Target, a DUF86 domain-containing protein from Planctomycetota: MRRDPDRDDGAYLWDMLRHAEELVRIAGSRTIEDLKSDRIFRLAVERLIEIIGEASRSVGDETRRRHANIQWRAIEAQRHVLAHEYGDIDVHKIWRVVTTHVPELIEQLRPIVPDPPPDPLPEE

Starting design, a 91-residue minibinder: GEPRLSLEEIIAQIEFYGKNNPALARAHLEFLRAVKRGEDPEKVRRAIARRLEKEDPRAFDLFWPYAEDLVKYPGGITDEHIERVDRIARR

Predicted starting complex, target first:
Amino acid sequence: MRRDPDRDDGAYLWDMLRHAEELVRIAGSRTIEDLKSDRIFRLAVERLIEIIGEASRSVGDETRRRHANIQWRAIEAQRHVLAHEYGDIDVHKIWRVVTTHVPELIEQLRPIVPDPPPDPLPEE
Amino acid sequence: GEPRLSLEEIIAQIEFYGKNNPALARAHLEFLRAVKRGEDPEKVRRAIARRLEKEDPRAFDLFWPYAEDLVKYPGGITDEHIERVDRIARR
């Protein structure tokens, strides 16, 4: 059982990258209209955004400072796109995450994520 | 809760990300100036965000969370902080 985030930062980074890549893969050639009309696709997108944000909160402060080019605070806040502070969820904000923010994150994570995928972090 | 970053760290990140995002830099500058003048930080944050959401949705995505943290430091904002961000916003 691994409860020390600083000892597991590589695993959290890998978890962020894995789920970010999965999000891009499932989005594929889909459009914002698919996000609006395909409820299963939308729920998968929302859940992956949430998972990425939760993993990013677990990355330790030293790692975050070492990799300040990654917008850690904004990544954490992306899950709040799902729980509105102004009103209804805005599919355009979700689509910006999918098409702009997540691909940028993947490019930032690839050079710093440990070599080959470890087993997933154990759940308690 | 408490912001993860200190005020100095937040200002430094605002400078860093604002270098290539003028709308973001100007939004933060507007926020800092208004709060330094004594305006209510949360009201200022919401007003700027509402405008930014319409005019520059990408800048809104970045402004909203950093301004959330800044709301928690209203008395710590200095003229030097404003000058640093002003310098970035004028590029």

The site on the target was largely helical and rich in charged side chains, with a loop at Ala68 to Gln71. The binder met it with an N-terminal loop and helices 1, 3 and 4. Nothing was measured experimentally; all structures and binding effects were computational predictions. Each step applied one or more swaps to the baseline, the best design up to that point.

## Step 1: Y17K

Binder Tyr17, in helix 1, hydrogen-bonded to the backbone of target Ala68 and Ile70 and rested against Gln71. There was reason to expect that Y17K weakened binding. The variant could not be placed reliably on the target, perhaps because lysine did not reproduce the tyrosine's hold on the loop. The swap was dropped.

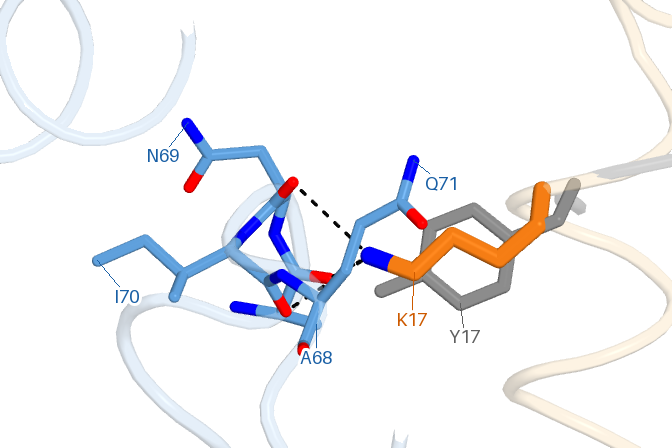
Y17K, with the old side chain in gray, the new one in orange, and target Ala68, Asn69, Ile70 and Gln71 in blue. Each close-up shows one of several predicted models, with close polar atoms joined by dashes; only those that persist from model to model count as bonds in the text.

## Step 2: R58K/D69N

In binder helix 4, Arg58 formed a salt bridge with target Glu104, and Asp69 with target Arg73. Had the binder taken on R58K/D69N, the predicted result would have been a loss of binding. No dependable complex emerged, and the baseline stood. Neutralizing the aspartate or shortening the basic side chain could each have weakened an ion pair.

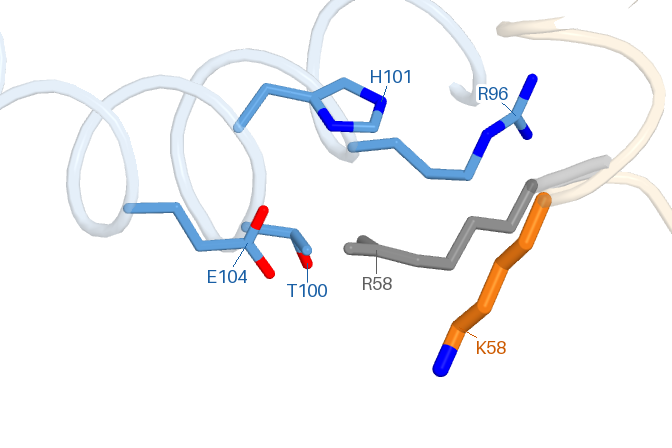
R58K overlaid on the baseline pose, with target Arg96, Thr100, His101 and Glu104.

## Step 3: E9Y/E68D

Binder Glu9, in helix 1, only grazed target Arg65, while Glu68, in helix 4, paired with target Arg73. The computed call for E9Y/E68D was that binding was down. The pose was uncertain, and neither swap was kept. The shorter aspartate may have reached the arginine less easily, although the bulky tyrosine could also have been responsible.

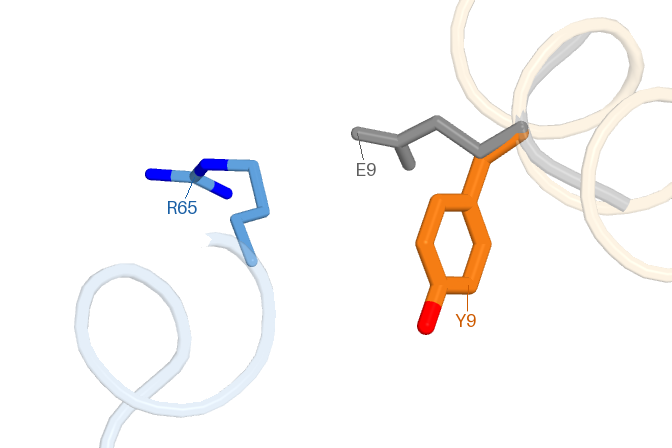
E9Y overlaid on the baseline pose, with target Arg65.

## Step 4: R46N

Binder Arg46, in helix 3, had no lasting contact with the target. Relative to the baseline, R46N was predicted to bind worse, and it was discarded. Its placement was unreliable, and the contacts did not explain the loss.

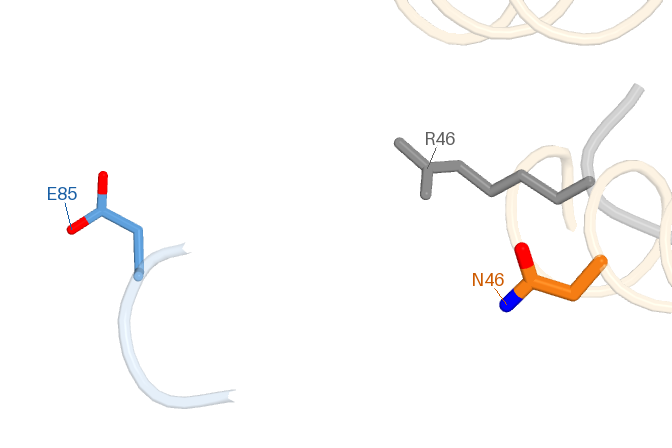
R46N, shown with target Glu85.

## Step 5: R45E/Y66H

Binder Arg45, in helix 3, lacked a steady target partner, whereas Tyr66, in helix 4, lay against target Arg73. There was reason to expect weaker binding from R45E/Y66H. The complex was poorly defined, and the baseline stayed. Histidine may have offered the arginine too small a surface, but the charge reversal was not tested separately.

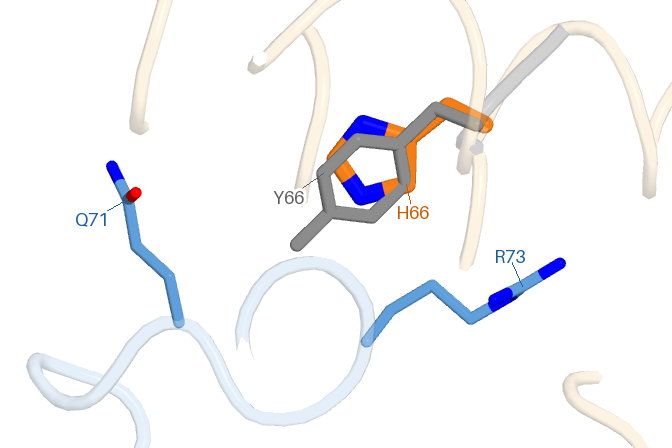
Y66H overlaid on the baseline pose, with target Gln71 and Arg73.

## Step 6: A49D/P65K

Binder Ala49, in helix 3, made no consistent target contact. Binder Pro65, in helix 4, sat against target Arg73 and Ala77, its backbone hydrogen-bonding to the arginine. Adopting A49D/P65K would have cost binding, according to the prediction. The variant found no convincing pose and was set aside. One possible cause was a long, positive lysine crowding and repelling target Arg73.

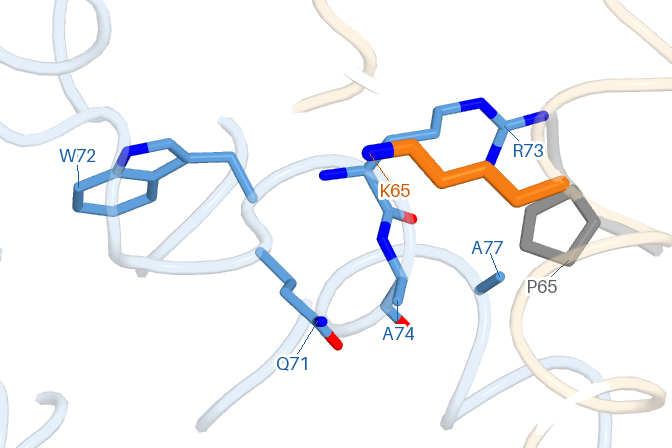
P65K overlaid on the baseline pose, with target Gln71, Trp72, Arg73, Ala74 and Ala77.

## Step 7: Y66N

Binder Tyr66, the ring against target Arg73, was next changed alone. The computed call for Y66N was that binding fell, so tyrosine stayed. Again no trustworthy pose was obtained. Together with step 5, this suggested that a large aromatic face suited the arginine better than a smaller polar group.

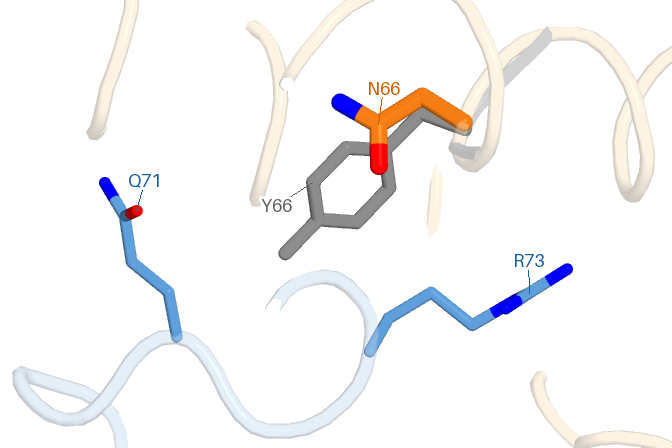
Y66N overlaid on the baseline pose, with target Gln71 and Arg73.

## Step 8: R58Y

Binder Arg58 reached from helix 4 to pair with target Glu104. Relative to the baseline, R58Y was predicted to bind better, and it was carried forward. Tyr58 hydrogen-bonded to target Gln71 and Glu104 and lay across Thr100, His101 and Glu104. Elsewhere, binder Arg4 gained a salt bridge to target Glu76. Ring packing combined with hydrogen bonding apparently outweighed the lost ion pair, an exchange that the lysine of step 2 could not offer.

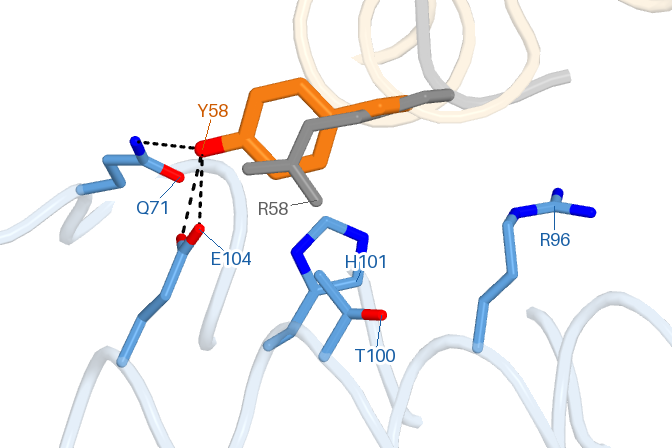
R58Y, shown with target Gln71, Arg96, Thr100, His101 and Glu104.

## Step 9: R4Y/Y17K

Arg4, in the binder's N-terminal loop, hydrogen-bonded to the backbone of target Arg57 and Val59 and paired with target Asp61 and Glu76. It also pressed against the like-charged target Arg64. Binder Tyr17 held the target's Ala68 to Gln71 loop. There was reason to expect that R4Y/Y17K made binding far stronger, and this variant became the baseline.

Tyr4 nestled among target Arg57, Arg64, Arg73 and Glu76, with a backbone hydrogen bond to Arg64. Lys17 touched target Gln71 and formed a salt bridge with Glu104. Binder Leu5 now met target Arg64 and Arg73, and binder Glu9 paired with Arg64, while binder Leu62 left target Gln71. Relief of charge repulsion plausibly let the binder's loop settle. Y17K had fared poorly alone in step 1, so it either benefited from R58Y freeing target Glu104 or was simply carried by its partner swap; the variants did not settle which.

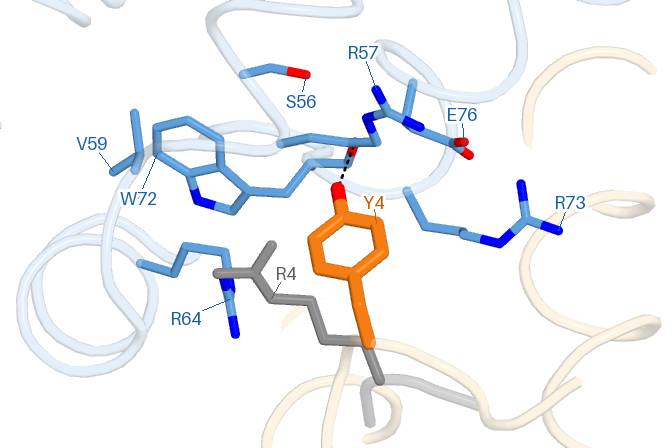
R4Y, shown with target Ser56, Arg57, Val59, Arg64, Trp72, Arg73 and Glu76.

## Step 10: Y4R/P74A

Binder Tyr4 lay among the target's arginines, and Pro74, in helix 4, had no steady target contact. Had the binder taken on Y4R/P74A, a large loss of binding would have been expected, so the baseline held. Arg4 returned to its place beside target Arg64, and the contacts just gained by binder Leu5 and Glu9 disappeared. Ala74 still did not engage the target. This pointed to position 4 as the main cause, though an effect of P74A could not be excluded.

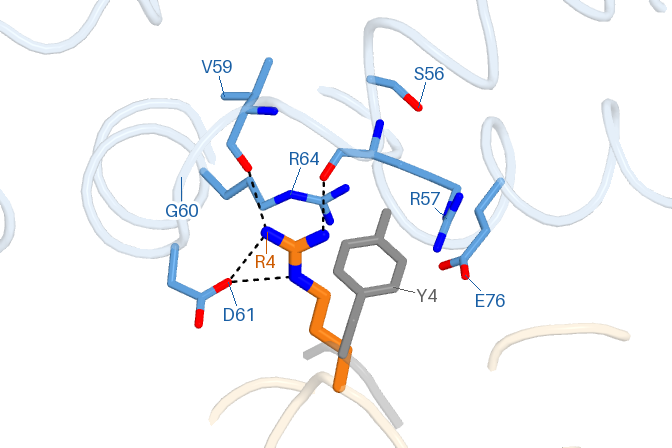
Y4R, shown with target Ser56, Arg57, Val59, Gly60, Asp61, Arg64 and Glu76.

## Step 11: L62Y

Binder Leu62, in helix 4, now rested on target His101. The computed call for L62Y was that binding was up, and the swap joined the baseline. Tyr62 kept that contact, added a hydrogen bond to the histidine, and extended to target Gln71 and Ala74. The larger ring and its hydroxyl probably matched this partly polar surface better than leucine did.

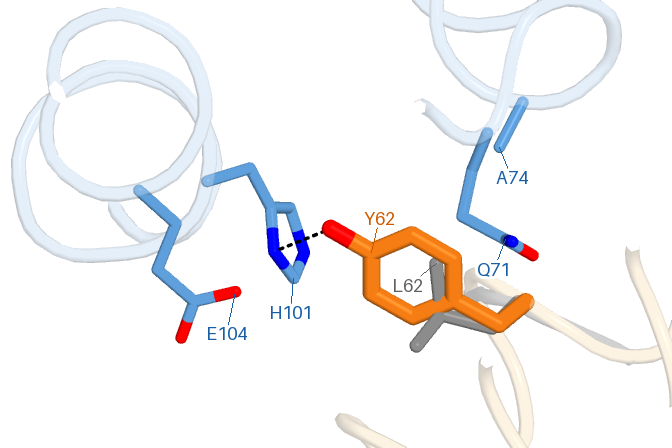
L62Y, shown with target Gln71, Ala74, His101 and Glu104.

## Step 12: F60D

Binder Phe60, in helix 4, lightly brushed target Lys93. Relative to the baseline, F60D was predicted to bind far worse and was rejected. Asp60 made no stable target contact, and binder Glu53 lost its salt bridge to the lysine. Binder Tyr58 lost packing against target Glu104, and Tyr66 changed hydrogen-bond partners. These scattered effects suggested that phenylalanine helped position helix 4.

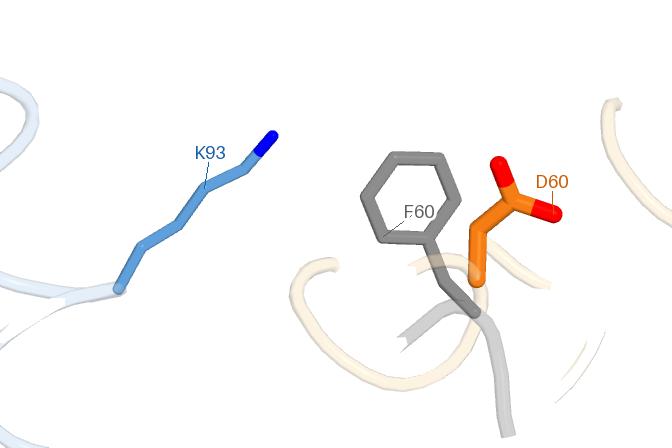
F60D, shown with target Lys93.

## Step 13: Q13F

Binder Gln13, in helix 1, lay against target Ala68 and Trp72 and made backbone-mediated hydrogen bonds with Gln71 and Trp72. There was reason to expect that Q13F weakened binding, and it was not retained. Phe13 covered target Asn69, Ile70 and Gln71 without hydrogen bonding, while binder Phe16 and Lys17 lost packing on that loop. Contacts gained elsewhere apparently did not make up for the glutamine's polar fit.

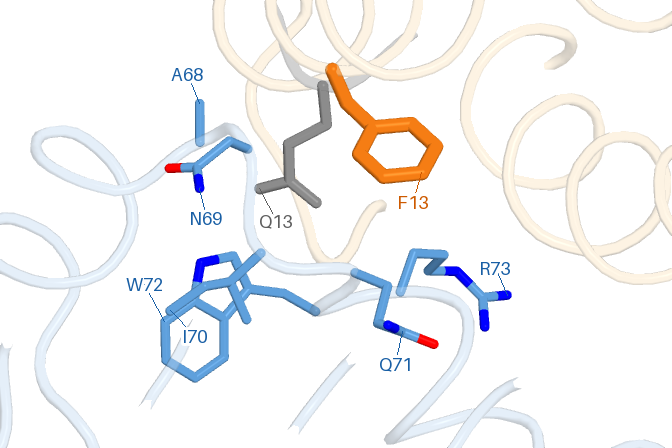
Q13F, shown with target Ala68 through Arg73.

## Step 14: D61A

Binder Asp61, in helix 4, formed a salt bridge with target Arg96 and a hydrogen bond with His101. Taking on D61A would have brought a large predicted loss of binding, so aspartate remained. The variant had no reliable bound arrangement. Because this swap came alone, the carboxylate was likely an anchor of the interface.

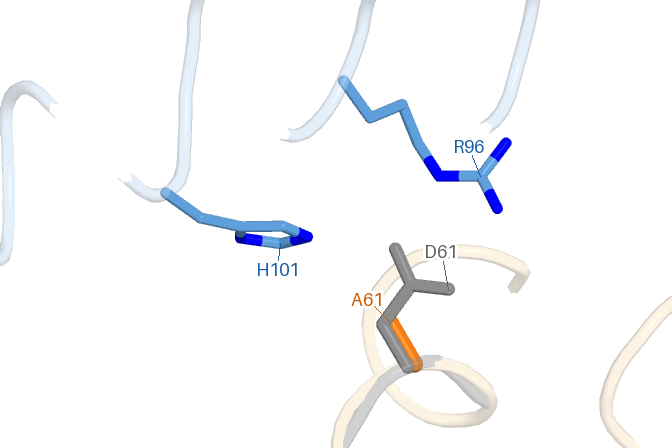
D61A overlaid on the baseline pose, with target Arg96 and His101.

## Step 15: Y58F/E68Y

Binder Tyr58 hydrogen-bonded to target Glu104, and binder Glu68 paired with target Arg73. The computed call for Y58F/E68Y was that binding was sharply down, leaving the baseline unchanged. Phe58 lay against target Arg96, Thr100 and His101 but no longer engaged Glu104, and Tyr68 scarcely reached Arg73. The missing hydroxyl, the missing charge or both could have mattered.

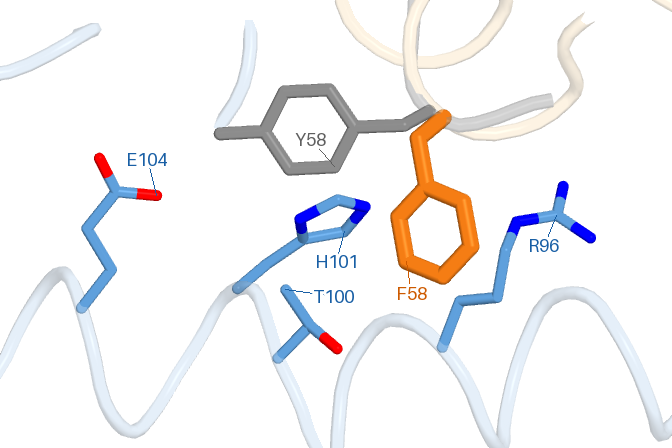
Y58F, shown with target Arg96, Thr100, His101 and Glu104.

## Step 16: E9K

Binder Glu9 paired with target Arg64 and leaned on Arg65. Relative to the baseline, E9K was expected to bind far worse and was dropped. Lys9 found a salt bridge with target Asp61 but sat near the positive Arg65, and binder Leu5 lost contact with Arg64. Repulsion from the arginines probably outweighed the new pairing.

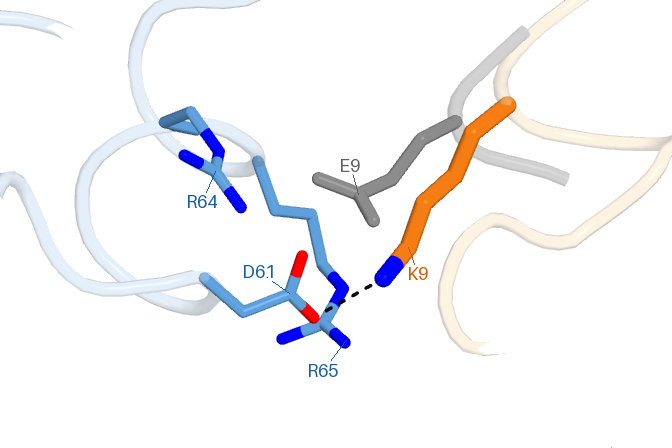
E9K, shown with target Asp61, Arg64 and Arg65.

## Step 17: Q13L/F16T

In binder helix 1, Gln13 hydrogen-bonded with target Gln71 and Trp72, and Phe16 covered target Ala68 and Asn69. There was reason to expect much weaker binding from Q13L/F16T, and neither swap was kept. Leu13 only skimmed target Ala68 and Gln71, Thr16 had no lasting contact, and the contacts of binder Tyr4 shifted. Both hydrogen bonds and aromatic cover were removed from this stretch, so either swap could have caused the decline.

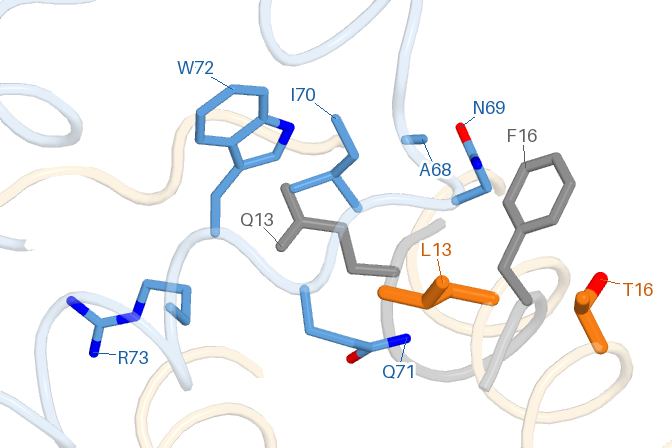
Q13L/F16T, shown with target Ala68 through Arg73.

## Final design and target preferences

The best design carried R4Y/Y17K/R58Y/L62Y. It was predicted to bind far better than the start, with a confidently modelled interface.

Final sequence: GEPYLSLEEIIAQIEFKGKNNPALARAHLEFLRAVKRGEDPEKVRRAIARRLEKEDPYAFDYFWPYAEDLVKYPGGITDEHIERVDRIARR

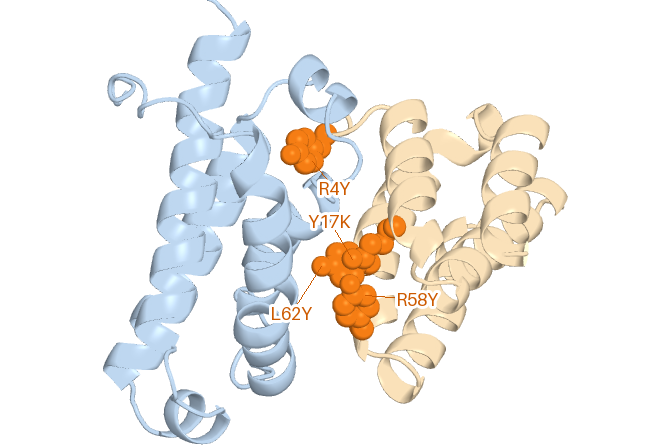
The final complex, with the target in pale blue, the binder in pale orange, and side chains that differ from the start as orange spheres.

The predictions favored tyrosine at binder positions 4, 58, 62 and 66, where a ring could lie against the target's arginines or its His101 region while still allowing hydrogen bonds. They also favored acidic binder residues opposite target arginines: Asp61 at Arg96, Glu9 at Arg64 and, on the weaker evidence of paired swaps, Glu68 and Asp69 at Arg73. Along the target's loop, the preferred binder combined a hydrogen-bonding Gln13 with Phe16, while Lys17 was favored only in the company of Tyr4 and Tyr58.

The predictions argued against positive charge at binder positions 4 and 9, near target Arg64 and Arg65, and against nonpolar replacements for binder Gln13 or Asp61. They also disfavored trading binder Phe60 for an acid, even though its ring made little direct contact with the target.